# Fitting a minibinder to a nonpolar patch with a charged rim

How does a small protein hold a surface that is oily in the middle and positively charged at the edges? That was the problem posed by this site on an actinomycete oxidoreductase of the short-chain dehydrogenase/reductase family. Its helices offered alanine, valine and leucine to bury, while nearby lysine and arginine side chains needed either water or polar partners.

The target sequence: MRTVLVTGAGRGIGRTTSLRLAASGWHVYAGVRKVEDGERLVAESSGRIEPVQVDVTDPDQVAAAGERITSLDALVNNAGIVVGGPVEGVPLADLRRQLEVNVVGQVAVTQALLPRLRESRGRVVFVSSVSGRVATPMTGAYNASKFALEGLADALRMEVHPWRIGVSLVEPAQTDTDMWQDAEAELDATVASLSPEHRELYDAHIAGFRRMIPLSQRMASPAEKVASTIERALTSRRPRARYVVGAGPKLQAVAAGATPTPALDALLRRVSGVPRSR

The starting minibinder, 93 residues long: MRLLARESLTFEEFKERFGISDEHLKKSPNGFIKVGDYEMLILWDPDSDDDDYPQVAIGIKKEDGKLIALVAYKNDDGLVEVYIHDLDDDDDD

Every structure and binding effect here was inferred by computation, and none was measured.

At the start, the binder laid its strands against the target's helices and reached the charged rim with acidic loops. Each mutant was built on, and compared with, the working design, meaning the best sequence so far. As we go, residues numbered above 200 belong to the target, and the rest to the binder.

## 1. V71F/H85L

We begin on the binder's strands, where Val71 rested against the target's Val254, Ala255 and Ala258, and His85 touched Val254. Given V71F/H85L, predicted binding dropped sharply. No reliable bound arrangement emerged, leaving no contacts to inspect. Crowding by phenylalanine was plausible, but this mutant could not separate the two edits.

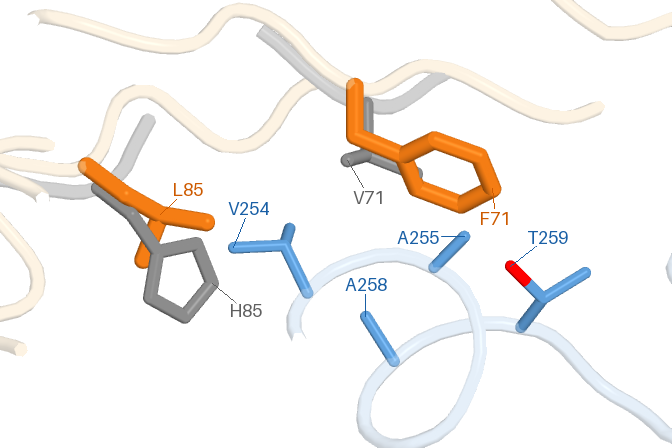
V71F/H85L beside target Val254, Ala255, Ala258 and Thr259, with old side chains gray, new ones orange and target residues blue. Throughout, dashed lines are the polar contacts of just the one model drawn; some don't hold up in repeat predictions, and the text doesn't count them.

## 2. D50E

Asp50, in a binder loop, formed a salt bridge with the target's Arg276. The D50E mutant was expected to bind about as well as the working design. The longer glutamate reached both Arg270 and Arg276, but its extra flexibility may have offset the added pairing. Asp50 stayed.

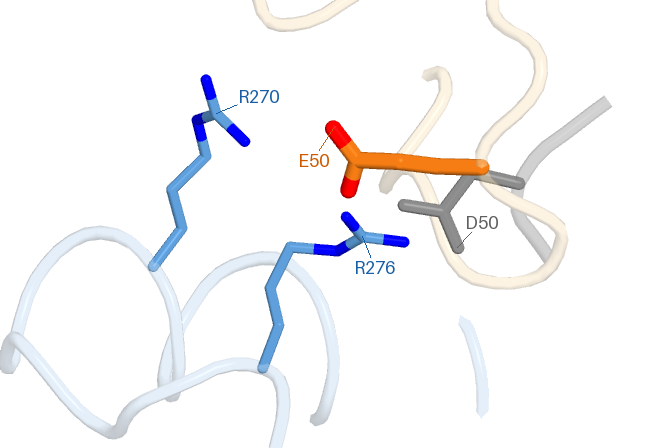
D50E with target Arg270 and Arg276.

## 3. Y73K

Tyr73 lay on a strand, against the target's Thr259 and Pro260. Compared with the working design, the binder carrying Y73K showed a large loss of predicted affinity. Lysine touched Ala258 and Pro260, while Val56 lost Ala263. A flexible, positive side chain was probably a poor substitute for a broad ring against this uncharged loop.

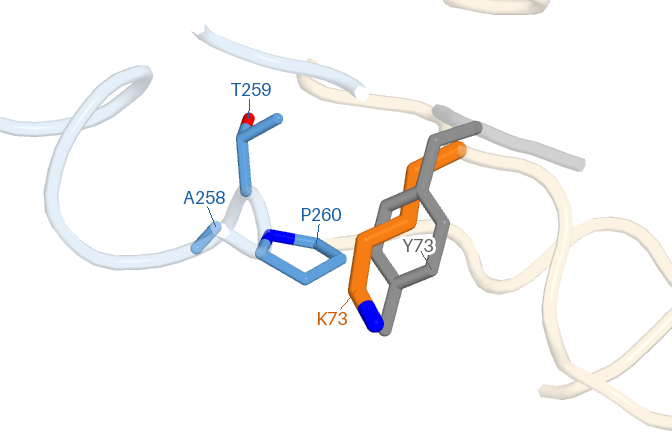
Y73K with target Ala258, Thr259 and Pro260.

## 4. D52F/Y53Q

In the binder's acidic loop, Asp52 paired with the target's Arg269, while Tyr53 only grazed Ala266 and Arg270. What did D52F/Y53Q do to the modelled hold? It loosened it. Gln53 hydrogen-bonded to Arg276, but Phe52 found no lasting partner. The missing salt bridge was a likely cost, though either edit could have contributed.

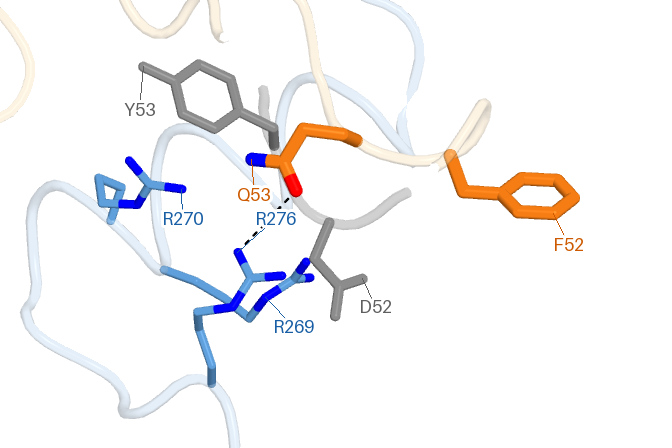
D52F/Y53Q with target Arg269, Arg270 and Arg276.

## 5. P54N/L87V

These edits fell in separate loops. Pro54 sat against the target's Ala266 and Leu267; Leu87 touched Lys250 and Val254, with a backbone hydrogen bond to Lys250. With P54N/L87V, computed binding fell. Asn54 made no stable contact, Val87 kept the packing without the hydrogen bond, and the salt bridges from Asp52 and Asp89 disappeared. Disturbing either loop could have explained the decline.

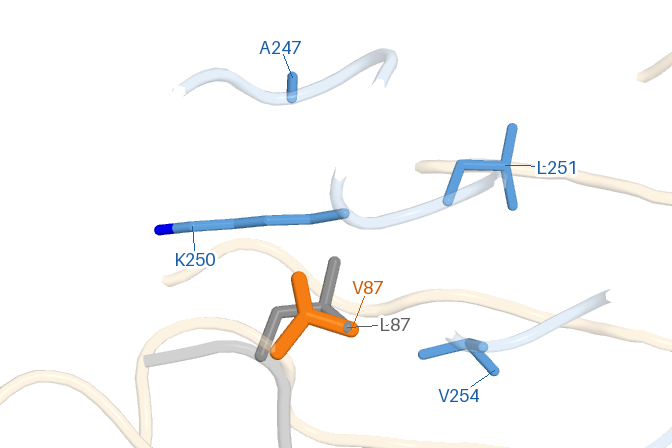
The L87V edit with target Ala247, Lys250, Leu251 and Val254.

## 6. P54L

Here Pro54 alone was replaced, offering Ala266 and Leu267 a larger nonpolar neighbor. The P54L mutant was predicted to bind less avidly than the working design. Leucine met Pro262 and Ala263 instead, and Asp52 again lost Arg269. Hydrophobicity was apparently insufficient: proline's ring may also have set the loop's shape.

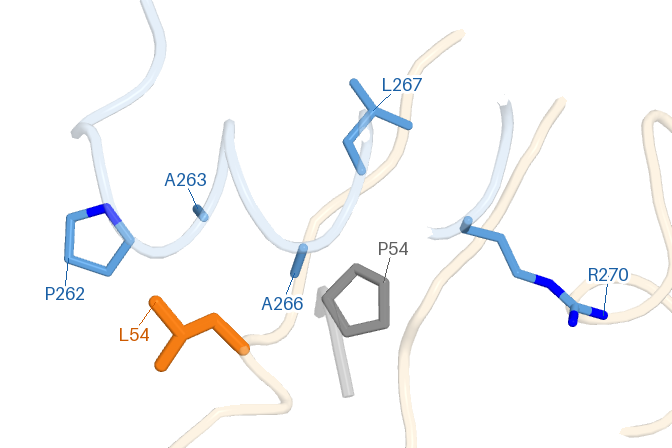
P54L with target Pro262, Ala263, Ala266 and Leu267.

## 7. Y53E/H85Y

Recall that Tyr53 only brushed the target's Ala266 and Arg270, while His85 leaned on Val254. Relative to the working design, the binder carrying Y53E/H85Y gained predicted affinity. Glu53 formed a salt bridge with Arg276, and Tyr85 kept the Val254 contact. An acid plausibly suited the arginines, and a larger ring the valine, but neither edit could be credited alone. This mutant became the working design.

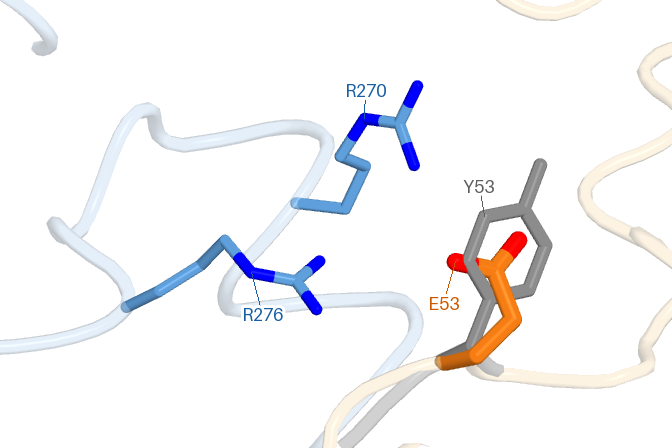
The Y53E edit with target Arg270 and Arg276.

## 8. D92E

Near the end of the binder's tail, Asp92 now just skimmed the target's Arg240. The edit was D92E, and the computed hold was neither appreciably tighter nor looser. Glutamate made the same glancing contact, perhaps because the tail was too mobile for extra reach to matter. Asp92 remained.

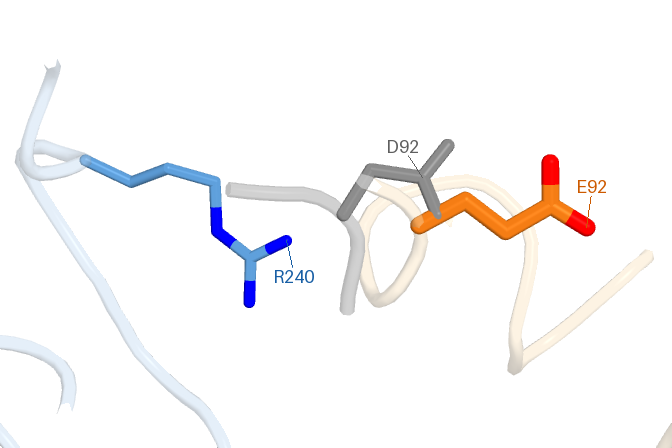
D92E with target Arg240.

## 9. I60L

Ile60 extended from a strand to the target's Ala247. Given I60L, predicted binding stayed about level. Leucine settled against Leu251 instead, apparently trading one nonpolar contact for a comparable one. The edit was not carried forward.

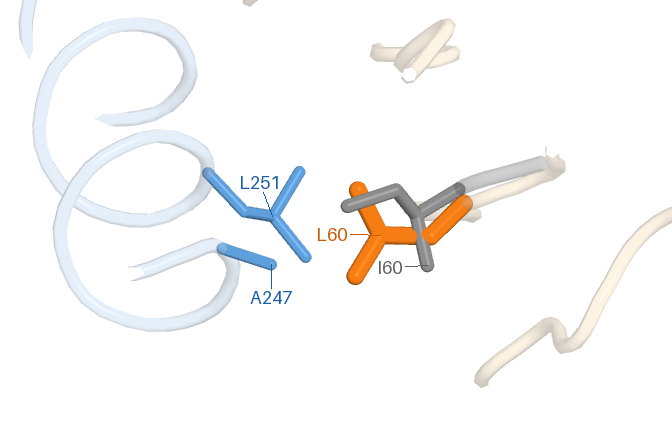
I60L with target Ala247 and Leu251.

## 10. P54D

In the working design, Pro54 nestled against the target's Ala266, Leu267 and Arg270. The P54D mutant was expected to bind far less avidly. The binder shifted, aspartate scarcely reached Ala266 and Arg276, and Asp52 lost Arg269, as it had with asparagine and leucine at position 54. Nearby arginines seemingly could not compensate for losing proline's shape and packing.

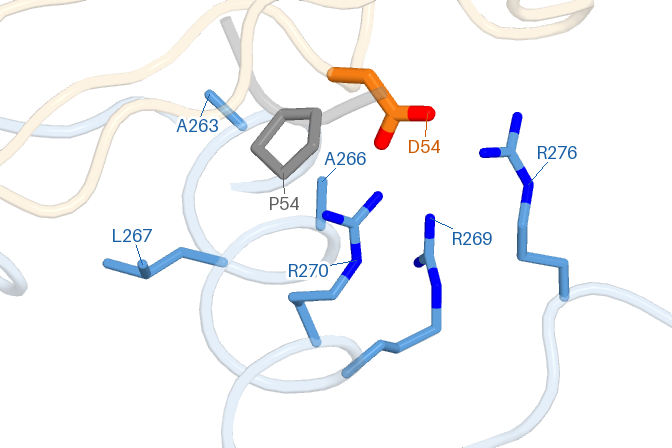
P54D with target Ala266, Leu267, Arg269, Arg270 and Arg276.

## 11. V56A

Val56, on a strand, contacted the target's Ala263. Against the working design, the binder carrying V56A showed a loss of modelled affinity. Ala56 and Ile58 now touched Leu267, which Pro54 gave up. Trimming the valine probably left a space that this rearrangement filled poorly.

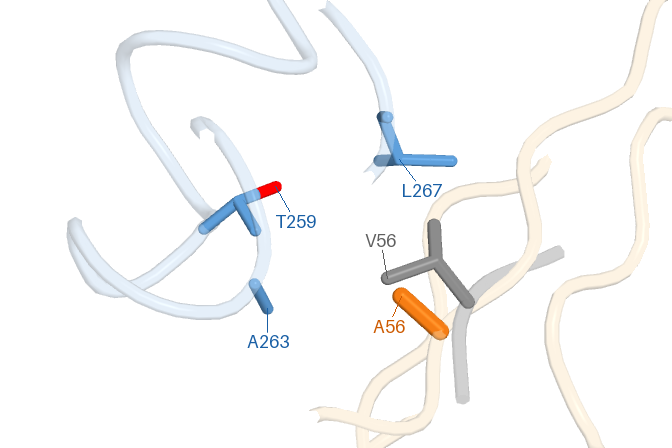
V56A with target Thr259, Ala263 and Leu267.

## 12. L67Q

Leu67, another strand residue, rested on the target's Ala247. And the effect of L67Q on the predicted hold? Essentially none. Glutamine hardly reached Ala247, suggesting that this contact contributed little. The working design kept leucine.

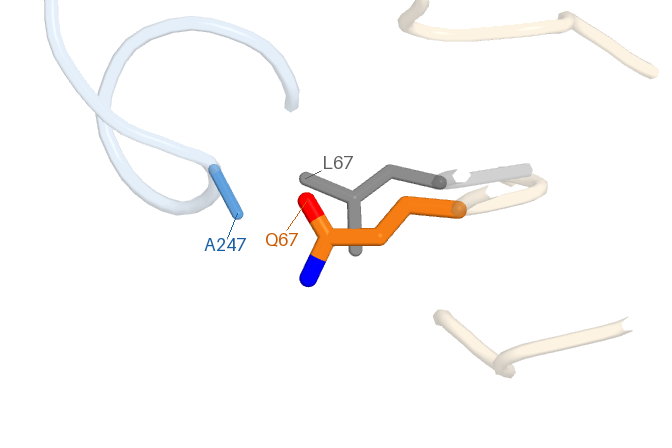
L67Q with target Ala247.

## 13. V71F

Val71 still sat among the target's Val254, Ala255 and Ala258. Given V71F alone, computed binding dropped steeply. The ring touched Ala255 and Thr259, no longer meeting Val254 or Ala258, and Leu87 also lost Val254. Strand and helix likely lay too close here for phenylalanine, which may also have explained the first mutant.

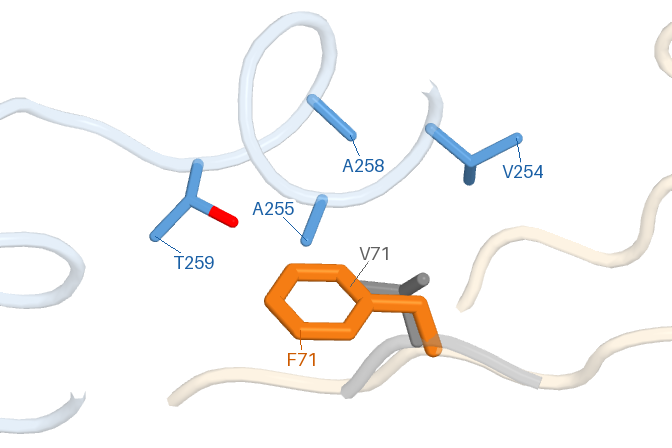
V71F with target Val254, Ala255, Ala258 and Thr259.

## 14. D90E

Back in the tail, Asp90 made a backbone hydrogen bond with the target's Arg240. The D90E mutant was predicted to bind much as the working design did. Glutamate retained only a faint contact, so that bond was probably worth little. Asp90 was retained.

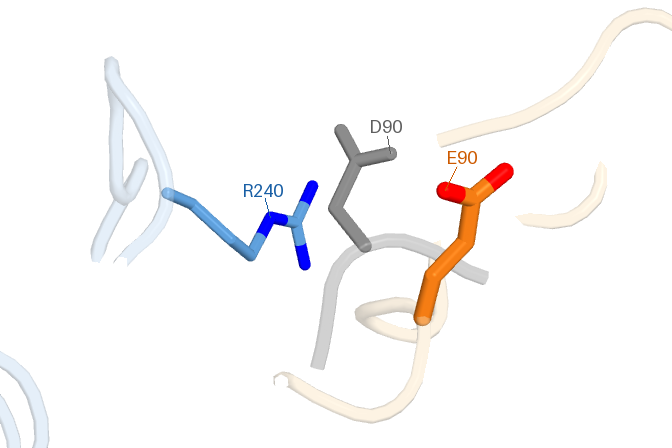
D90E with target Arg240.

## 15. I58Y

Ile58, on the strand bearing Val56 and Ile60, touched the target's Leu251. Compared with the working design, the binder carrying I58Y showed a gain in predicted affinity. Tyrosine spanned Leu251, Ala255 and Leu267 and hydrogen-bonded to Thr259. Elsewhere, Asp52 gained contacts with Arg270 and Arg276, while Leu43 lost Arg270. The ring presumably filled available space while bringing its hydroxyl to a polar partner. This edit was kept.

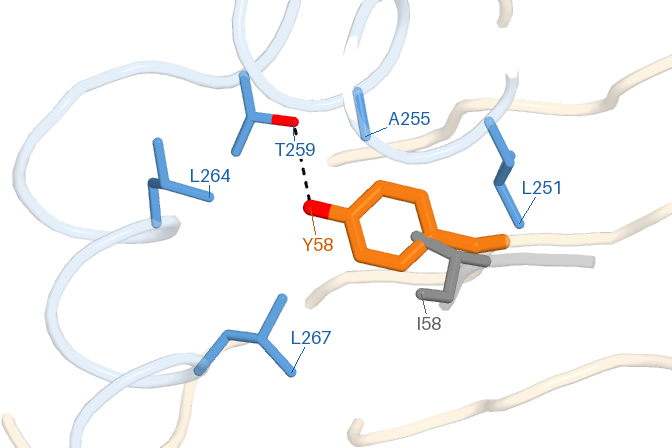
I58Y with target Leu251, Ala255, Thr259 and Leu267.

## What the predictions favored

The best design overall carried Y53E/I58Y/H85Y and was predicted to bind far better than the start, with a confidently modelled interface.

Its sequence: MRLLARESLTFEEFKERFGISDEHLKKSPNGFIKVGDYEMLILWDPDSDDDDEPQVAYGIKKEDGKLIALVAYKNDDGLVEVYIYDLDDDDDD

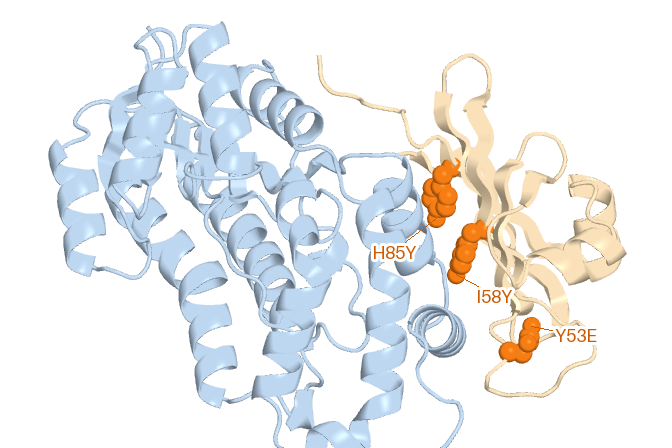
The final complex, with the target pale blue, the binder pale orange and side chains differing from the start as orange spheres.

So what did this target want? Over its nonpolar helices, the predictions favored side chains sized to the available room: tyrosine at binder position 58, a compact valine at 71, and valine over alanine at 56. Tyr73 covered the target's loop at Thr259 and Pro260, while Tyr85 and Leu87 met Val254.

At the arginine rim, they favored acids at 50, 52 and 53, followed by Pro54. In the final complex, Asp50 paired with Arg276, Asp52 with Arg269 and Arg276, and Glu53 with Arg270, although Glu53's benefit was never separated from Tyr85's.

The edits tried at 50, 60, 67, 90 and 92 made little predicted difference. The changes to avoid, by these calculations, were phenylalanine at 71, lysine at 73, alanine at 56, replacement of Pro54 and, less certainly, removal of the acid at 52.